# Substitutions in an antibody Fv against an SsgA family regulator

The target was an SsgA family sporulation/cell division regulator from Pseudonocardiaceae.

Target sequence: MTPHRVMVPVWAELLDTSGEVIELAPLKVVVRYRADDPYAVGLDFEVGSDVWVCWLLARDLLAAGLALTPRSENEVGDGDVVIRPDRDLPWRVWIELSSPSGTGCYAFKRDTLAEILATTEALVPRGSESGRIDWDHEIAVLGGEAA

Starting Fv, with heavy chain (HC) and light chain (LC) each numbered sequentially: VH: QVQLQESGPGLVKPSETLSLTCTVSGGSVTLGAFRWGWIRQPPGKGLEWIGSIDHSGNTYYNPSLKSRVTISVDTSKNQFSLKMNSMTAADTAVYYCARELRLINESKGGLISYIILYWGQGTLVTVSS VL: QSALTQPPSVSGAPGQRVAISCTGSSANIGAGYEVHWYQQLPRTAPKLLIYGNDGRASGVPDRFSGSQSGTSASLVITGLQPEDEADYFCQSYIDSKQIVVFGTGTKVTVL

The predicted pose of the binder on its target:
């Protein structure tokens, strides 16, 4: 088991419920990948000085979301996570994250997320992840299919 | 999908300054976790790391070359560059630009390393009168 | 800085096993800094094979394996194929000095 980690800081824009960018400063988000947790990608949102809110999403869900045609009305989702292209701006993709306390919608640059996904795939190819993890444990963590 | 392409003169006269530029496509020079580096290889010989620059503009140089090397980044053009002064015949080599990925080993207290997933195709620089 | 030392060449027949050493010191590999391996086919840029001592990069067959012990690292190719004829370089990052160090390189010849 190789416990290597990649962390890539990016910027995200908070969207309102209509999909308009709220005129706030962009959010710092760290995209995290661990070779010993190969099915998951972490999104760590900086919400205060040294205060982070962390989300996990399936790497295959991120890949499926980024594969959607730009500007299309299609979306992919798995439980609390929905990914869809921006209907107007081909370089933007939305990630919608839901919790009991509410739903947040965040706009990211499509090409930046695609580049990070490609980096993770260079370390752990898609389709070869299962040799690295305990499947029953990781499925329970990634949502939608928890036993 | 990140691609790197070197550009610059293939011939440099002795004592003159080499200037090379690397154009980055499919990725951004401002994206953290990466350093942007230069590596050279004399014909038929091994690889030598020259130096790197990170997204914040901090530079890191091979101590044996440090006195005559400058690496810079131009974020508006998504490029980074190498200047090497006082060129000699010993500096004849293929020059590669590269993207270095920061890798963190969790089992060793967060030990840091760098690996190179993306290389340019290389450009031969010959130093000759 | 000291280069990491590799044998200049190794050879084997198709199907055989070859091993390439990468020898350092207590100041680099022996201090725990990881070793990565690159394959360079003729007139091409290097390509990552092994990262973090033993991790195979995307597209690398499982006949390539890496290991580290003491002050040395090793790349092993089992079931040697004609397309494995290339130059191989180890590389480390010396975090205390923030420098990248390559090995001296090994030519693998398939007989």

All structures and binding effects here were computed, not measured, and may be mistaken.

## CDR-H1 and neighbouring loops

The first candidate combined HC G27A and LC G52K, at glycines that grazed target Glu115 and His4, respectively. Carrying both, the Fv was predicted to bind far more weakly than the starting design, which remained the reference. No reliable binding geometry emerged. Either site may have needed glycine's small size or backbone freedom.

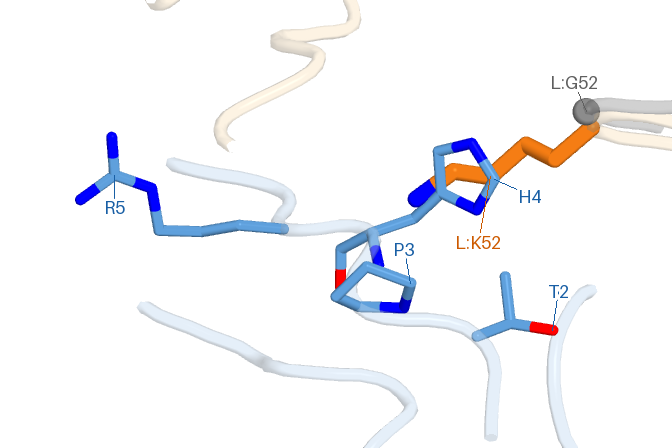
LC G52K, laid onto the reference pose, beside target Thr2 to Arg5, with the old side chain gray, the new one orange and the target blue. Dashes in these pictures mark polar contacts in a single prediction; the text follows the consensus of the predictions, so the two can differ.

Next came HC E106D and HC L111R in CDR-H3. HC Glu106 made a backbone hydrogen bond with target Pro3 and a salt bridge with target Arg5, while HC Leu111 had no steady contact. The predicted outcome was a more stable complex, and this candidate became the reference. HC Asp106 kept those interactions and added a salt bridge to target Arg34, so the shorter acid probably sat better between the arginines. HC Arg111 made no lasting contact, though an indirect contribution remained possible.

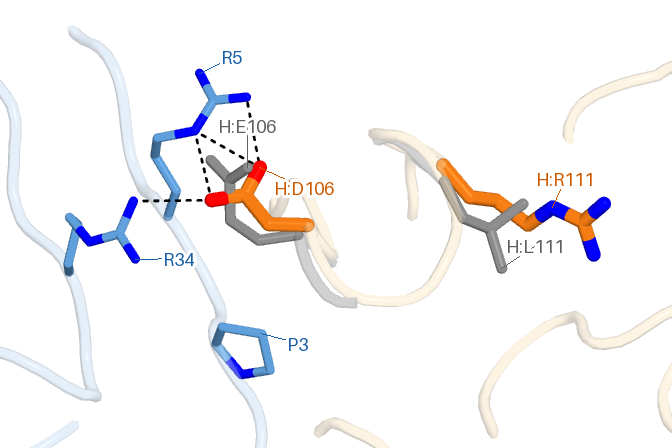
HC E106D and HC L111R with target Pro3, Arg5 and Arg34.

HC A33I and HC S107A changed residues that rested on target Val8 and Pro3, respectively. The model suggested that the pair left affinity far lower than the reference's. HC Ala107 still met target Pro3, and HC Ile33 spread across target Val6, Met7 and Val8. Wider contact need not mean better fit: the branched side chain may have crowded this strand.

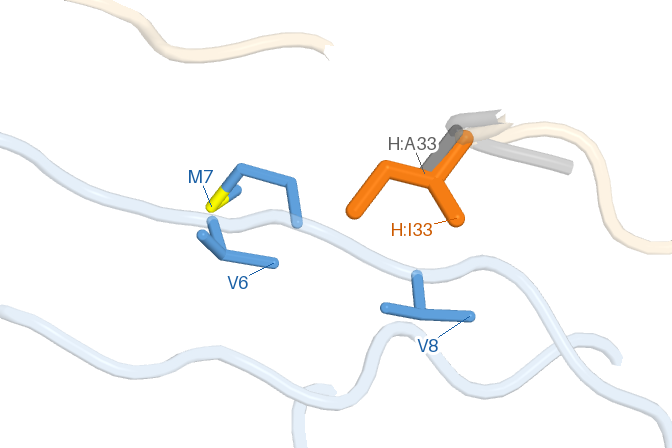
HC A33I with target Val6, Met7 and Val8.

HC L31F was paired with LC G52I. HC Leu31 lay against target Val8, Thr112 and Glu115, and LC Gly52 brushed target Thr2 and His4. With these substitutions, the Fv was expected to be a much weaker binder. It could not be placed with confidence. Both added bulk, and the resemblance to the LC G52K result hinted at little room there.

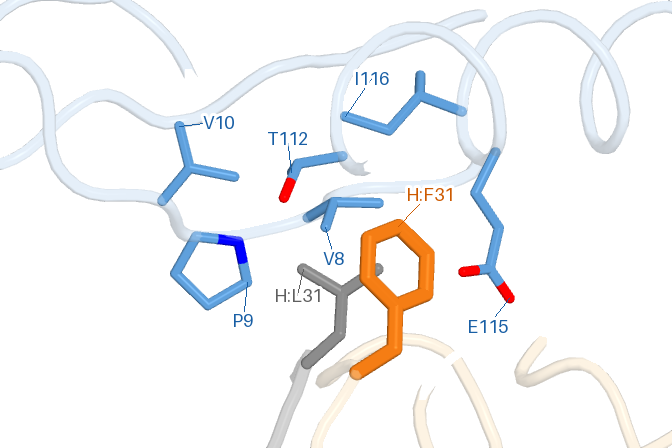
HC L31F among target Val8, Thr112 and Glu115.

## CDR-H3 and the target's N-terminus

The next candidate carried HC I104Q and HC N105K. HC Ile104 packed against target Arg5 and hydrogen-bonded to it backbone to backbone, while HC Asn105 lightly touched target Thr2, Pro3 and His4. The computed effect was severe destabilization, with no dependable pose. Glutamine may have packed poorly, or lysine may have been repelled by this basic stretch of the target.

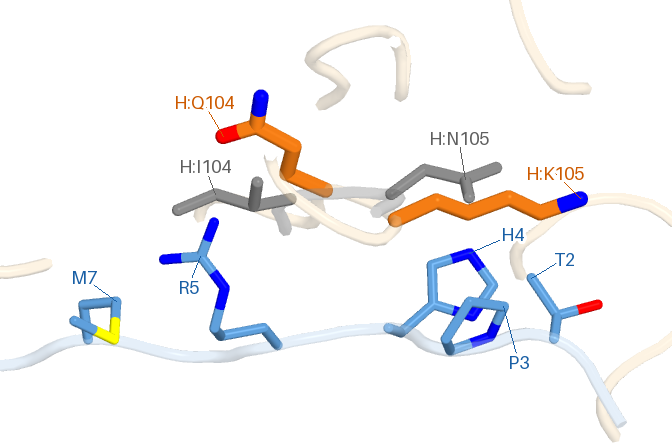
HC I104Q and HC N105K, laid onto the reference pose, with target Thr2 to Arg5 and Met7.

HC N105T revisited that asparagine, together with LC R56Q, whose arginine skimmed target Leu123 and Arg132. Modelled affinity fell far below that of the reference, and the binding mode became uncertain. Such faint original contacts did not explain the size of the loss.

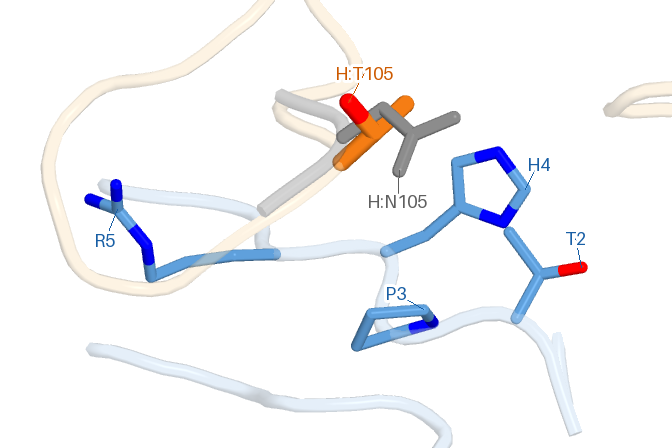
HC N105T, laid onto the reference pose, near target Thr2 to Arg5.

HC D106Q replaced the acid bridging target Arg5 and Arg34. Its partner, LC Y51M, replaced a framework tyrosine that packed on target Leu123 and hydrogen-bonded to its backbone. Bearing both, the Fv was predicted to bind much less tightly. No credible complex was obtained. Glutamine lacks the charge and methionine the hydroxyl, and either loss could have been responsible.

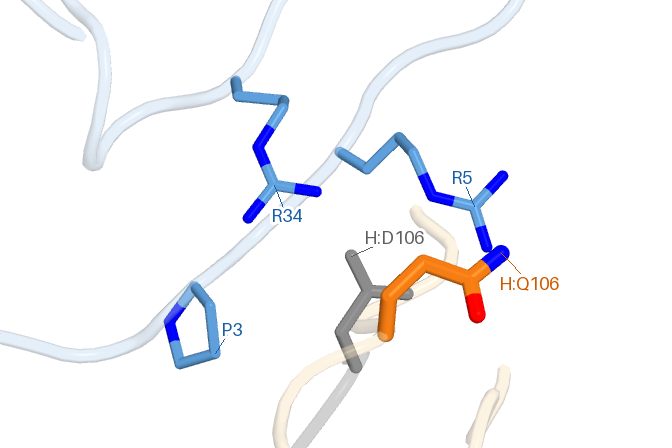
HC D106Q, laid onto the reference pose, with target Pro3, Arg5 and Arg34.

## Around target Val8 and Glu115

HC G32M and HC F34H altered marginal contacts, the glycine's with target Val8 and Pro9 and the phenylalanine's with target Glu115 and Thr119. In the prediction, they destabilized the complex. HC Met32 packed on target Pro9, HC His34 only grazed target Thr119, and LC Ser58 gained contact with target Pro125. Lost glycine flexibility or a more polar ring may have outweighed the added packing.

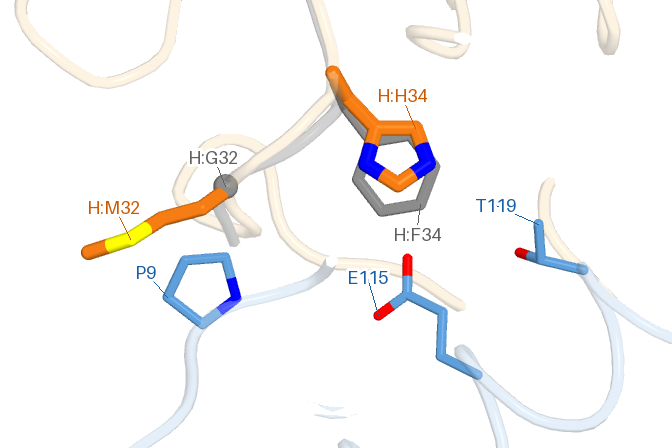
HC G32M and HC F34H with target Pro9, Glu115 and Thr119.

HC A33P returned to the alanine on target Val8, accompanied by LC K97L at a CDR-L3 site without steady contact. The model put affinity below the reference's. HC Pro33 touched target Val8 and Pro9, while LC Leu97 stayed out of the interface. As with isoleucine, a larger residue at HC 33 may have fitted the strand less well.

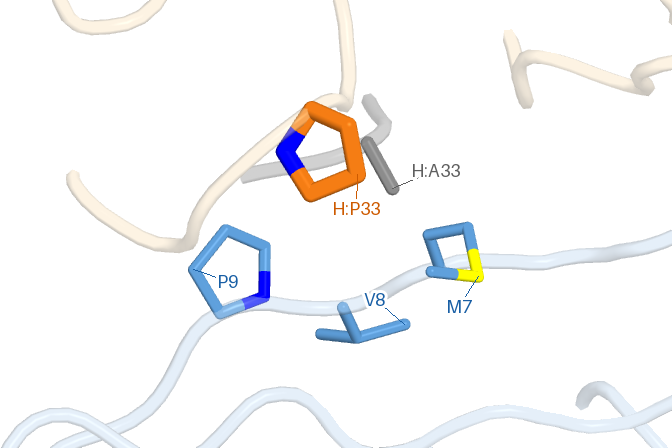
HC A33P with target Met7, Val8 and Pro9.

Another candidate joined HC G26N, at a glycine just reaching target Glu115, with HC D106A, at the aspartate paired with target Arg5 and Arg34. So substituted, the Fv was expected to bind far more weakly. Its position on the target was unresolved. Loss of the salt bridges was a plausible cause, though the glycine substitution could also have contributed.

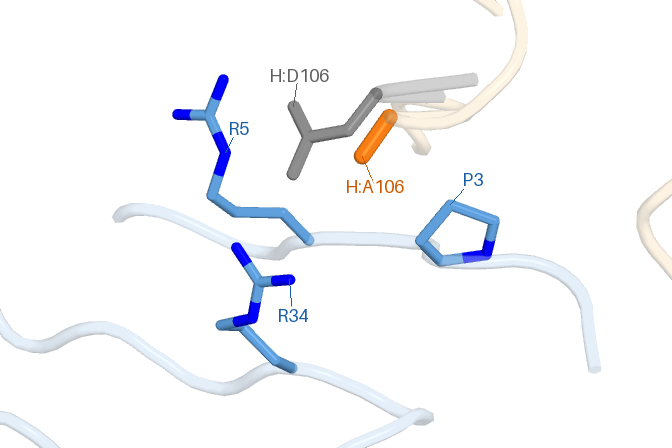
HC D106A, laid onto the reference pose, with target Pro3, Arg5 and Arg34.

HC S28G and HC L31A both shortened side chains. HC Ser28 made a backbone hydrogen bond to target Glu115, and HC Leu31 covered target Val8, Thr112 and Glu115. The calculated result was a less stable complex. Neither new residue held a steady contact, suggesting that CDR-H1 had lost its grip where the target's strand met its helix.

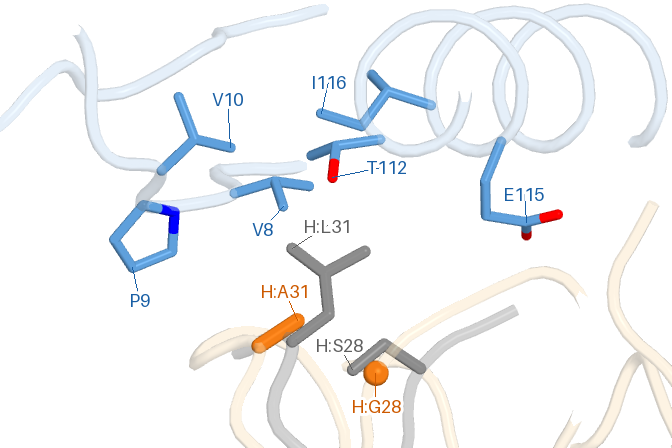
HC L31A and HC S28G with target Val8, Thr112 and Glu115.

## The base of CDR-H3 and the adjoining surfaces

HC L101I changed a leucine packed against target Val6 and Thr119, while LC G52D changed the glycine near target Thr2 and His4. The model indicated much lower affinity and gave no trustworthy arrangement. Basic, nonpolar and acidic residues at LC 52 had now fared alike, pointing to size or backbone shape more than charge, although none was tested alone.

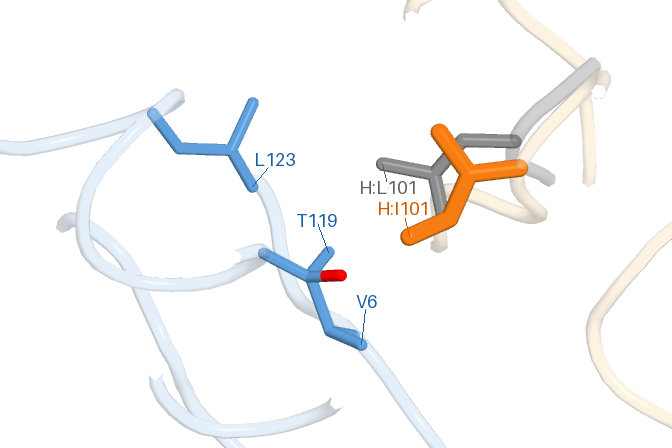
HC L101I with target Val6, Thr119 and Leu123.

HC L101I was then combined with HC D106N, altering both the packing on target Val6 and Thr119 and the pairing with target Arg5 and Arg34. This Fv was predicted to be a far weaker binder than the reference, and its docking was indeterminate. Asparagine has nearly aspartate's shape without its charge, which again implicated the salt bridges. However, isoleucine branches closer to the backbone than leucine and may itself have fitted badly.

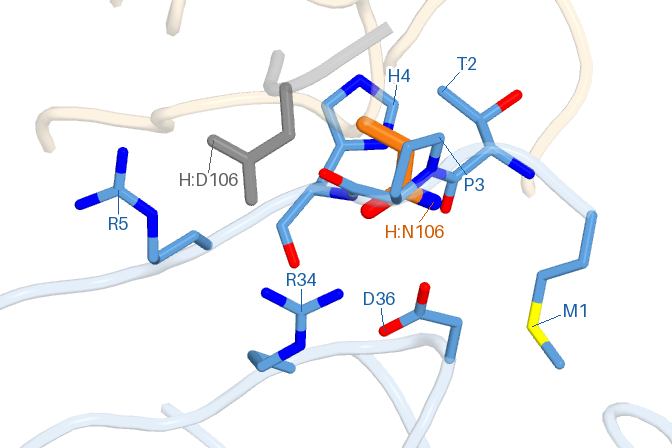
HC D106N, laid onto the reference pose, with target Pro3, Arg5 and Arg34.

HC A33L and HC I104Q replaced residues lying on target Val8 and Arg5, respectively. The predicted consequence was a greatly destabilized complex, with no convincing orientation. This agreed with earlier hints of limited space at HC 33 and a nonpolar preference at HC 104, without separating them.

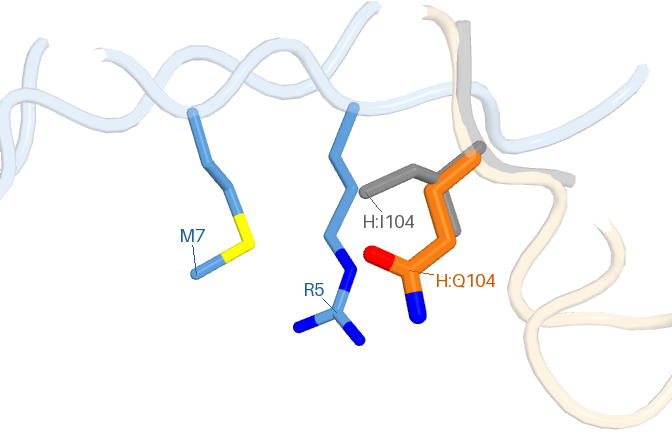
HC I104Q with target Arg5 and Met7.

HC G27N and LC D54Y involved residues at the fringe of target Glu115 and Thr2, respectively. According to the model, affinity dropped sharply, and no pose was well supported. The contacts offered little explanation, but the similar result with HC G27A suggested that CDR-H1 might depend on this glycine for its shape.

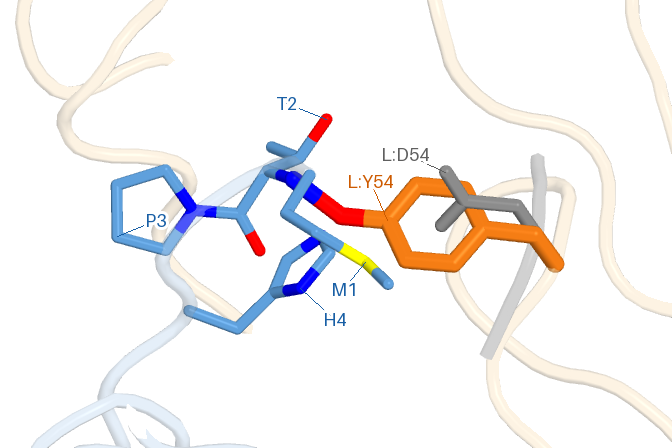
LC D54Y near target Met1 to His4.

HC R102E reversed a charge lightly touching target Arg5 and Val6, and LC E34D shortened an acid that packed on and hydrogen-bonded to target His4. Carrying the pair, the Fv was predicted to bind more strongly, and it became the reference. Both sites kept their contacts, while HC Asn105 gained a hydrogen bond to target His4 and LC Ser58 packed on target Pro125. HC Glu102 may have relieved repulsion from target Arg5, or LC Asp34 may have let the histidine settle more favorably.

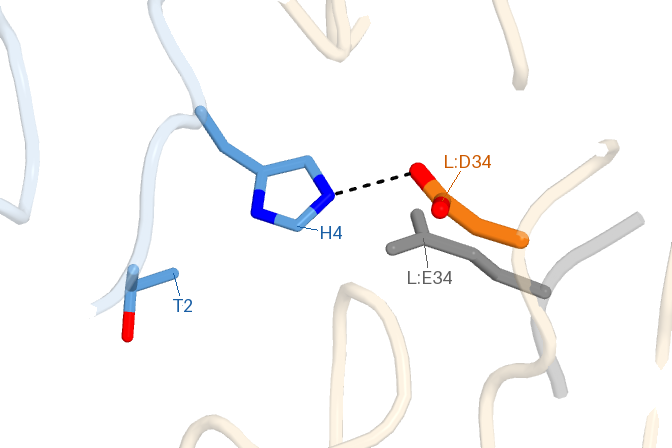
LC E34D with target Thr2 and His4.

## The interface as a whole

The best design carried HC R102E, HC E106D, HC L111R and LC E34D. Its interface was modelled with confidence, and its predicted binding was far better than at the start.

Final sequence: VH: QVQLQESGPGLVKPSETLSLTCTVSGGSVTLGAFRWGWIRQPPGKGLEWIGSIDHSGNTYYNPSLKSRVTISVDTSKNQFSLKMNSMTAADTAVYYCARELELINDSKGGRISYIILYWGQGTLVTVSS VL: QSALTQPPSVSGAPGQRVAISCTGSSANIGAGYDVHWYQQLPRTAPKLLIYGNDGRASGVPDRFSGSQSGTSASLVITGLQPEDEADYFCQSYIDSKQIVVFGTGTKVTVL

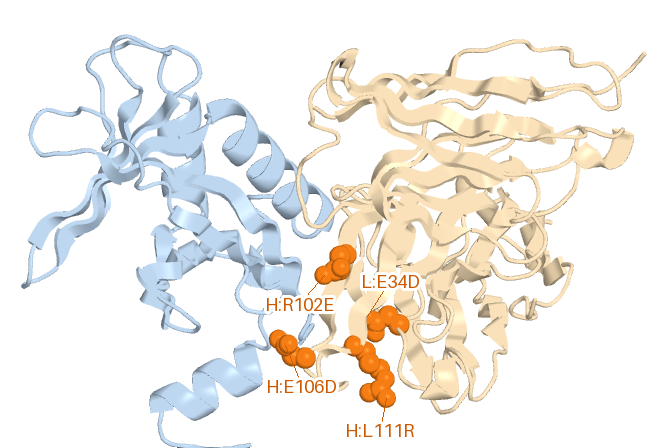
The final complex, with the target pale blue, the binder pale orange and side chains that differ from the start as orange spheres.

The predictions favored a CDR-H3 running along the target's N-terminus, with backbone hydrogen bonds from HC Ile104 to target Arg5 and from HC Asp106 to target Pro3. This basic region suited acids: aspartate at HC 106 for target Arg5 and Arg34, and probably glutamate at HC 102. Target His4 was held by polar LC Asp34 and HC Asn105, with packing from HC Leu103.

Between strand and helix, the favored residues were leucines at HC 31 and HC 101 and a small alanine at HC 33, covering target Val6, Val8 and Thr119. Target Glu115 paired with HC Arg99 and hydrogen-bonded to HC Ser28. At the helix's end, HC Leu117, LC Tyr51 and LC Ser58 supplied packing and hydrogen bonds around target Ala122 and Leu123.

The predictions argued against neutralizing HC 106, enlarging HC 33, replacing the glycines at HC 27 and LC 52, or changing HC Leu31, Leu101, Ile104 or Asn105. Because substitutions always came in pairs, each preference remained an inference.